Client: The target is Spore-associated protein A, from Actinomycetes.

Target sequence: MRTITKTFFAAGVLACGLASALPAQATTAAVDPAGVCGSGFRVIDSHPFKSGSTALGTIYLSYNSSTGKNCVVTVNKTPYTRWMRATLSVQGGATKTDAGEFKSYAGPVILSATNTCVKWGGAWDESPYVWTSGWSHCG

Starting minibinder: QLLFDFEFPSPPLPNGNRETAEAFVQRVQRYARYIESGAGDPDSPEVKVYLARLQRAIERYEAKGVELPPEVRRILFGQ

Backbone model:
Amino acid sequence: MRTITKTFFAAGVLACGLASALPAQATTAAVDPAGVCGSGFRVIDSHPFKSGSTALGTIYLSYNSSTGKNCVVTVNKTPYTRWMRATLSVQGGATKTDAGEFKSYAGPVILSATNTCVKWGGAWDESPYVWTSGWSHCG
Amino acid sequence: QLLFDFEFPSPPLPNGNRETAEAFVQRVQRYARYIESGAGDPDSPEVKVYLARLQRAIERYEAKGVELPPEVRRILFGQ
């Protein structure tokens, strides 16, 4: 009578065999805020709007070093149409604003500001998602 | 607190981004049908939030000369 006793620790694989119905996930279309501004722009600053951990919108400031142009785009991070604003001011110069009901983004708002400070900002929906910078990016 | 934007789809936009006056009127009319049919409950928090947003948008569009059909105002706001 051959008695060979081997104790095996079998790694149990717990198969979760039930497929759960996953909730449909709304996906936000990708927006390239510098690309909205045009060729040669790069994002240099941003201001996000959030409710808790939920992203609602973001204001982007972009710059083109070849032309000295600044650009503001406010991006909607939700799948729903919202009133939004993009605003750009040049110190001692013009102010431009784009506001309305947007699916994806407000703007672009573009001004030249070589060697001059800018003030940039915008809104997503209404209060409290309104923001404006101080004079910045002087240079 | 989550922002309740009831999952009511926006109509397609001609340029894909900026809502025109015509698209806005269609959105308001679609929402009026949603409420009138009983599918949307005007006493729910989600509907109340969306209606408050619509009312602000109506004010902005009316300031630019847009008029809504009178029946949609009656359905949505009892006016």
């Amino acid at each position: 009578m051959r008695t060979i006793t081997k104790t095996f620790f079998a790694a149990g694989v717990l198969a979760c065999g039930l497929a759960s119905a996953l909730p449909a996930q709304a996906t936000t279309a990708a927006v390239d805020p510098a690309g909205v501004c045009g060729s040669g722009f790069r994002v240099i600053d941003s201001h996000p709007f959030k409710s808790g951990s939920t992203a609602l919108g973001t204001i982007y400031l972009s710059y083109n070093s070849s032309t000295g142009k600044n650009c503001v785009v406010t991006v909607n991070k939700t799948p729903y149409t919202r009133w939004m604003r993009a605003t750009l001011s040049v110190q001692g110069g013009a102010t431009k604003t784009d506001a309305g009901e947007f699916k994806s983004y407000a703007g672009p708002v573009i001004l030249s500001a070589t060697n001059t400070c800018v003030k940039w900002g915008g809104a997503w929906d209404e209060s409290p998602y309104v923001w404006t910078s101080g004079w910045s990016h002087c240079g | 607190q989550l922002l309740f934007d009831f999952e009511f789809p926006s109509p397609p936009l001609p340029n894909g981004n900026r809502e025109t006056a015509e698209a806005f009127v269609q959105r308001v009319q679609r929402y009026a049908r949603y409420i009138e049919s009983g599918a949307g409950d005007p006493d729910s928090p989600e509907v109340k939030v969306y209606l408050a947003r619509l009312q602000r948008a109506i004010e902005r569009y009316e300031a630019k000369g847009v008029e809504l059909p009178p029946e949609v105002r009656r359905i949505l706001f009892g006016q």

Consultant: All structures and binding changes here are computed from modelled interfaces rather than measured.

Client: Is E19K/R56K likely to make the binder stickier toward the target?

Consultant: No, likely much less sticky. The binder's E19 forms a backbone hydrogen bond with target E101 despite their like charges, and R56 makes salt bridges to target D125 and E126. Lysine might seem to suit both acidic sites, yet no reliable binding position emerges, and either mutation could be responsible.

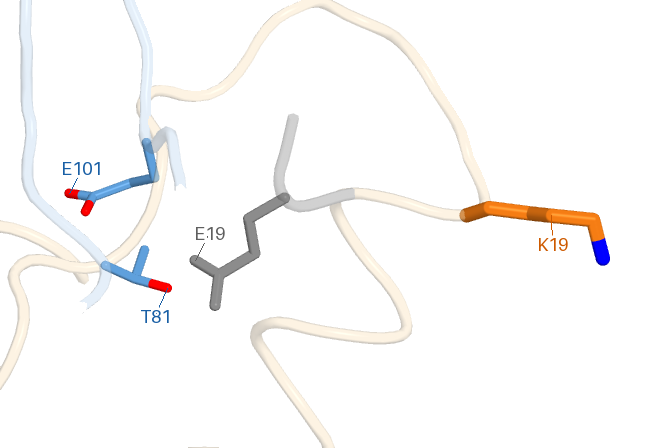
E19K near target T81 and E101, with the old side chain gray, the new one orange and target residues blue. Dashes in these pictures mark polar contacts in a single prediction; some don't hold up in repeat predictions, and the text doesn't count them.

Client: Is the effect of Q1H/N17Y on affinity positive, negative, or null?

Consultant: Strongly negative, as predicted. The binder's Q1 only grazes target S51, but N17 hydrogen-bonds to the backbone of target K103, S104 and Y105. The variant has no dependable placement, perhaps because tyrosine is too bulky for that close fit.

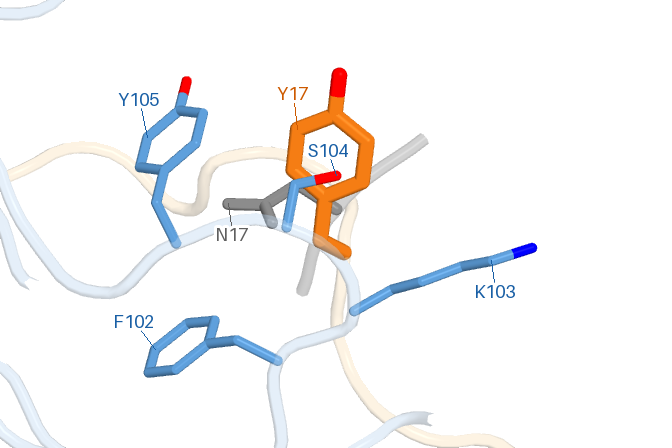
N17Y beside target F102, K103, S104 and Y105.

Client: Does E19L/A57V leave binding intact?

Consultant: No, it is predicted to impair binding severely. The binder's E19 lies against target E101, and A57 brushes it from the second helix. Leucine removes the like-charge pairing, but the complex becomes uncertain. Two branched, greasy side chains may be poor neighbors for that glutamate.

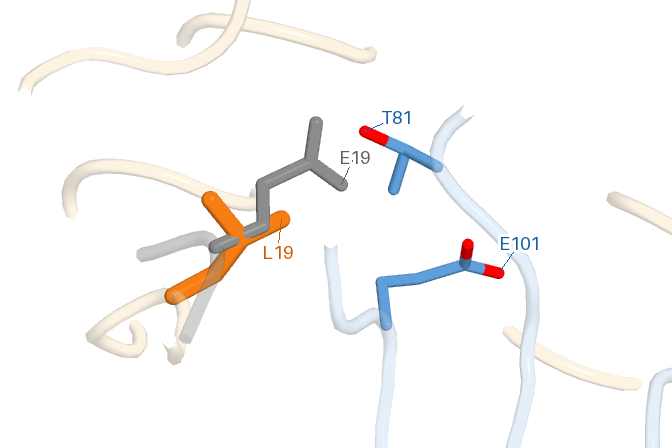
E19L near target T81 and E101.

Client: Does the binder bind the target better with D5I/N17D?

Consultant: No, predicted binding is about the same, so the parent sequence stays. Binder position 5 loses its salt bridge to target R82. D17, similar in size to asparagine, keeps the backbone bond to target K103 and hydrogen-bonds to S104. The binder shifts, its L13, P14 and G16 gaining backbone bonds to target S104 or Y105 while its R60 loses the bridge to target E126. Gains and losses may cancel.

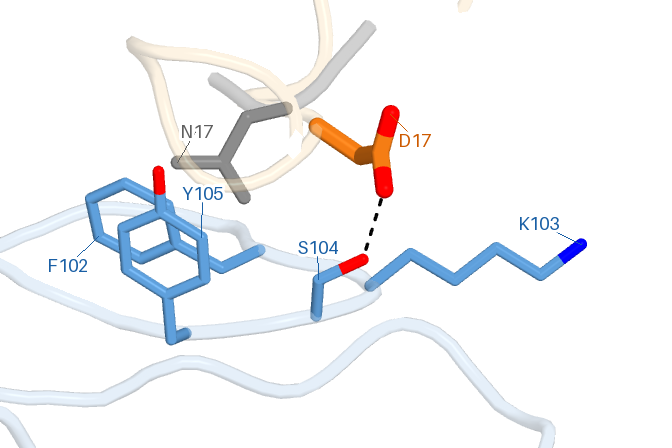
N17D beside target F102, K103, S104 and Y105.

Client: Would F6R/A57Y hurt how this binder sticks to the target?

Consultant: Yes, it's predicted to hurt badly. The binder's F6 and A57 make only glancing contact with target Y80 and E101, respectively, and the variant finds no convincing fit. Both valine and tyrosine at 57 appear in poor candidates, so space may be tight there, though neither comes alone.

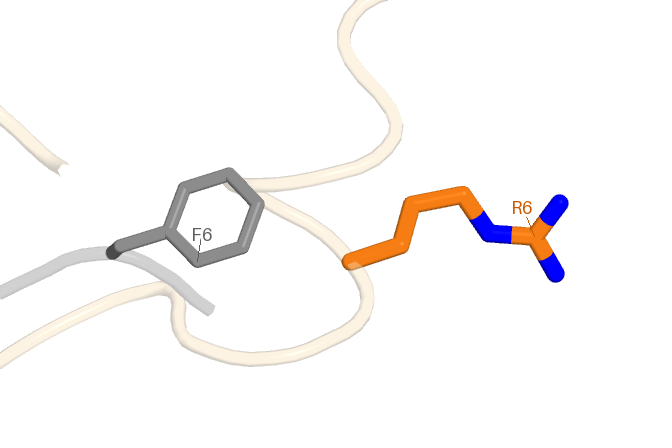
The site of F6R, with no target residue close enough to draw.

Client: Would the R53H/E59R variant hurt the binder's grip on the target?

Consultant: No, it should improve it, and this becomes the parent sequence. The binder's R53 bridges to target D125 but also presses against positively charged target R82. Histidine, shorter and mostly neutral, hydrogen-bonds to D125 and plausibly eases the repulsion. Position 59 has no lasting target contact either way. As the binder shifts, its S10 meets target K103, its E19 and R27 meet target T81, and its R60 loses the bridge to target E126. Neither mutation can take sole credit.

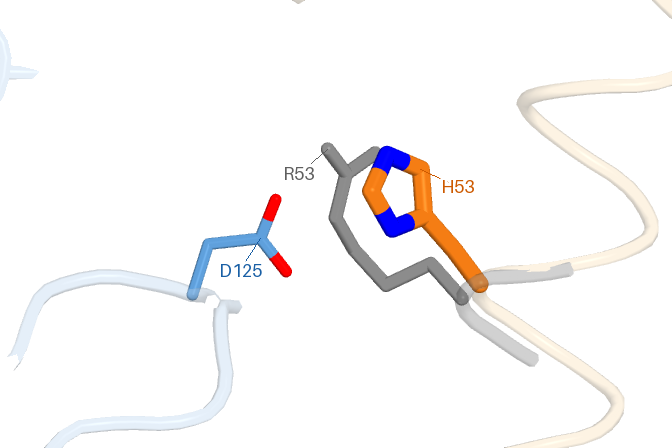
R53H next to target D125.

Client: Is P14F/A23V likely to make the binder stickier?

Consultant: No, likely far less sticky than the new parent sequence, with no trustworthy placement. Neither binder residue touches the target consistently, so contacts don't explain it. Losing proline's rigidity might unsettle the binding loop.

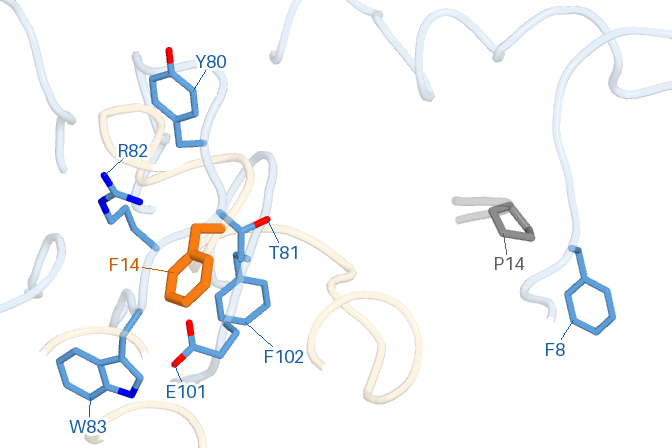
P14F with target residues including Y80, T81, R82, W83, E101 and F102.

Client: Is the effect of R18A/H53N positive, negative, or null?

Consultant: Negative, with a large predicted loss and no settled complex. The binder's R18 forms a salt bridge to target D98, bonds to the A99 backbone and rests on F102. An alanine side chain can replace none of that, a likely cause, although H53N also alters the binder residue that bonds to target D125.

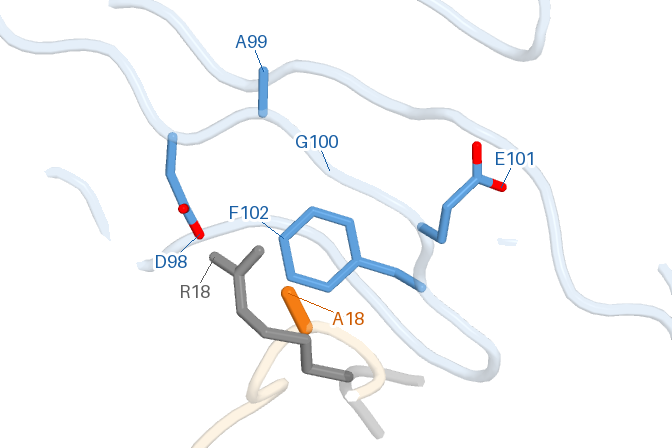
R18A beside the target stretch from D98 to F102.

Client: Does L3Q/T20Q leave binding intact?

Consultant: No, modelled binding is badly impaired and the binder's position becomes unclear. Its L3 sits against target Y80, while T20 has no regular partner. Polar glutamine may be a poor substitute for leucine against an aromatic ring.

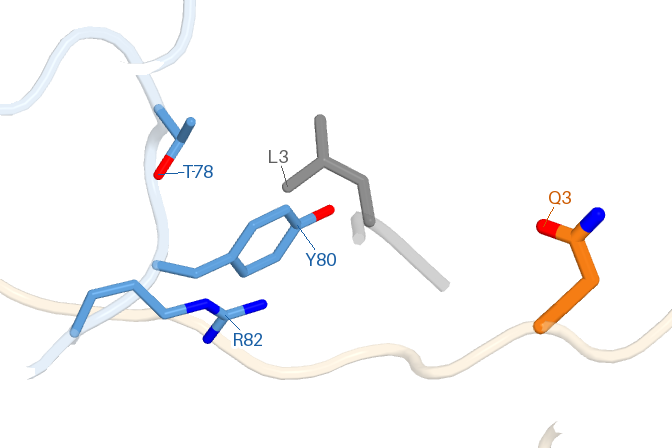
L3Q near target T78, Y80 and R82.

Client: Does the binder bind better with F4D/H53D?

Consultant: No, much worse in the prediction, with no credible docked arrangement. The binder's F4 skims target Y80, and H53 hydrogen-bonds to target D125. Aspartate at 53 would put two negative charges together, while at 4 it removes a hydrophobic ring. Either could contribute.

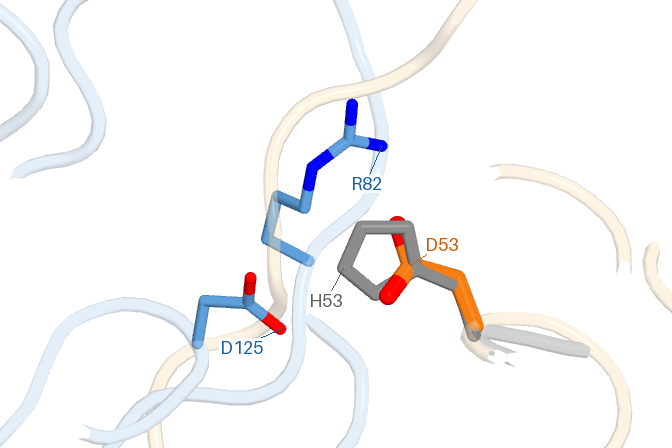
H53D near target R82 and D125.

Client: Would S10T/N17Q hurt how the binder sticks?

Consultant: Yes, it's predicted to hurt greatly, leaving the fit unresolved. The binder's S10 hydrogen-bonds to target T81 and K103, and N17 to the target backbone from K103 to Y105. Each mutation adds just one carbon. Candidates with glutamine or tyrosine at 17 fare poorly while the one with aspartate holds, suggesting a size limit.

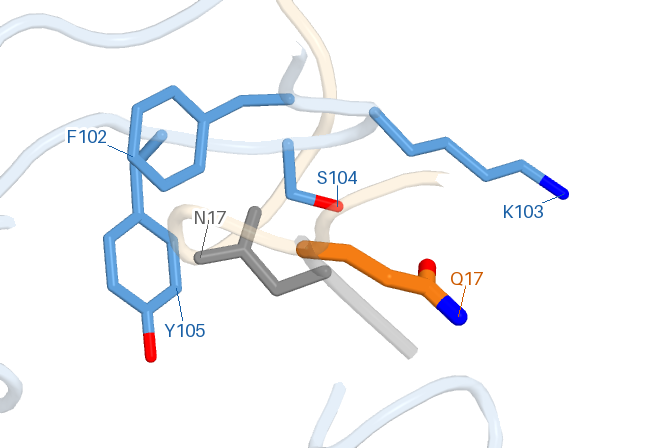
N17Q beside target F102, K103, S104 and Y105.

Client: Would the E67S/P69K variant hurt the binder's grip?

Consultant: Yes, it is expected to weaken binding sharply, and no firm placement results. Both binder residues lie in a loop without persistent target contacts, so the interface offers no explanation.

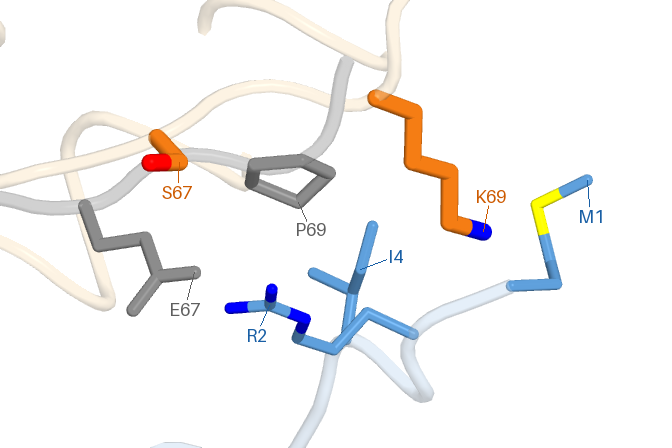
E67S/P69K with target M1, R2 and I4.

Client: Is F8Q/R30N likely to make the binder stickier?

Consultant: Yes, likely much stickier, and it becomes the parent sequence. The binder's F8 only grazes target Y80, whereas Q8 makes a backbone hydrogen bond to target K103. Position 30 has no stable target contact before or after. The binder repositions: its E7 gains a salt bridge to target K103, and P9 and P12 settle against target T27 and A29. Its S10 gives up contacts with target T81 and K103, and N17 a bond to target S104. The broader loop contact may explain the gain, but the two mutations can't be separated.

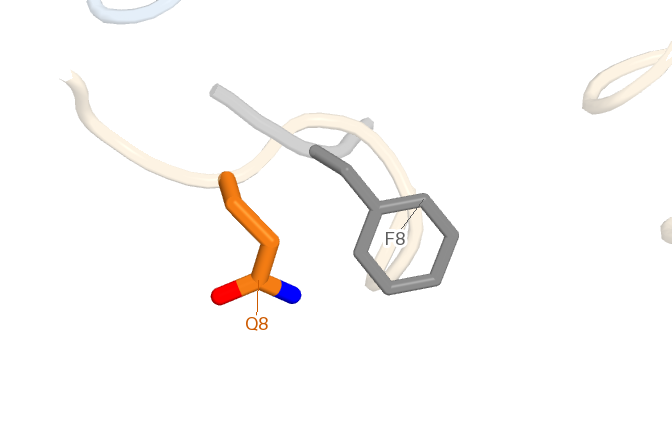
The site of F8Q, with no target residue close enough to draw.

Client: Is the effect of P11K/R60Y positive, negative, or null?

Consultant: Heavily negative by prediction, with no well-defined complex. The binder's R60 now lies on target W83 and forms a salt bridge to target E101. Tyrosine could cover the ring but cannot supply the charge. The binder's P11 has no consistent target contact, though it may stiffen the loop.

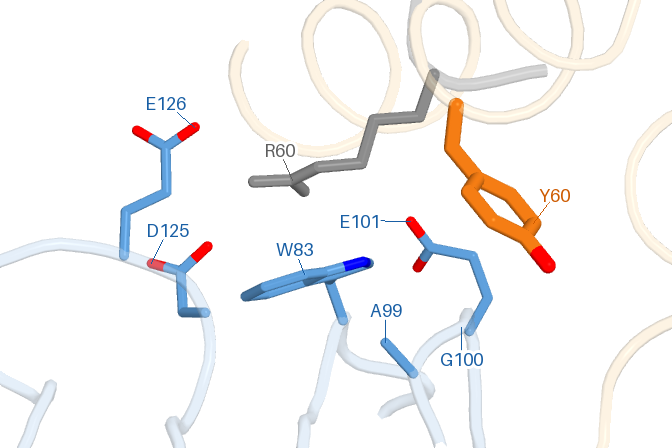
R60Y near target W83, E101, D125 and E126.

Client: Does S10E/N15S leave binding intact?

Consultant: No, it is predicted to impair binding. Binder position 10 only brushes target K103, even as glutamate, and position 15 keeps light contact around target Y105. Elsewhere, the binder's Y50 gains contact with target Y80, but E7 loses its bridge to target K103 and P9 leaves target T27. Those losses probably outweigh the gain.

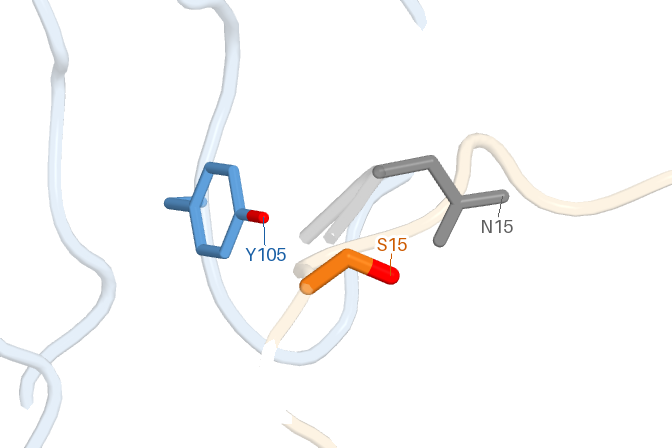
N15S near target Y105.

Client: Does the binder bind better with F4L/E19S?

Consultant: No, computed binding is far worse. The binder's F4 now rests on target Y80, which leucine scarcely reaches. S19 keeps the backbone bond to target E101 and removes the like charge, but loses contact with target T81. The binder shifts, its N17 gaining contacts with target S104 and Y105 while Q8, P9 and P12 lose theirs with target K103, T27 and A29. The smaller side chains may support the loop less well.

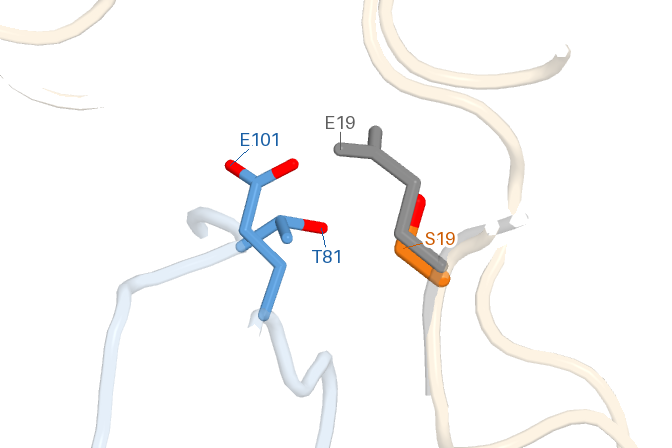
E19S near target T81 and E101.

Client: Which design is best overall?

Consultant: The one carrying F8Q/R30N/R53H/E59R, which has a confidently modelled interface and is predicted to bind far better than the start.

Final sequence: QLLFDFEQPSPPLPNGNRETAEAFVQRVQNYARYIESGAGDPDSPEVKVYLAHLQRAIRRYEAKGVELPPEVRRILFGQ

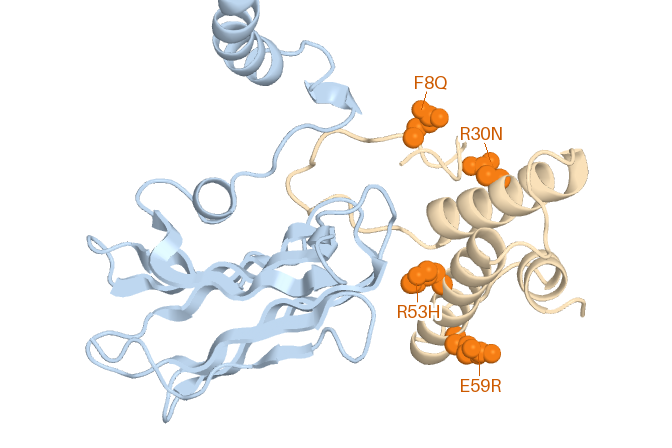
The final complex, with the target pale blue, the binder pale orange and side chains that differ from the start as orange spheres.

Client: What does this target want from a binder?

Consultant: The predictions favor a loop that hydrogen-bonds along target E101 to Y105, using the backbone of binder residues 8, 13, 14, 16, 17 and 19. That loop appears to need a small polar side chain at 17, arginine at 18 for target D98 and F102, and glutamate at 19 against target T81 and E101. Earlier in the chain, the best design sets an aromatic F4 on target Y80, an acidic E7 by target K103, a polar Q8, and prolines 9 and 12 against target T27, A29 and V31.

On the binder's second helix, the predictions favor histidine at 53, which ends up hydrogen-bonding to target R82, arginine at 56 for target D125 and E126, and arginine at 60 for target W83 and E101, with Y61 also against E101.

They disfavor enlarging binder residues 17 or 57, placing an acid at 53, removing the loop prolines, and swapping E19 for lysine, leucine or serine just to relieve its like charge. Because every mutation comes paired with another, each of these preferences remains an inference.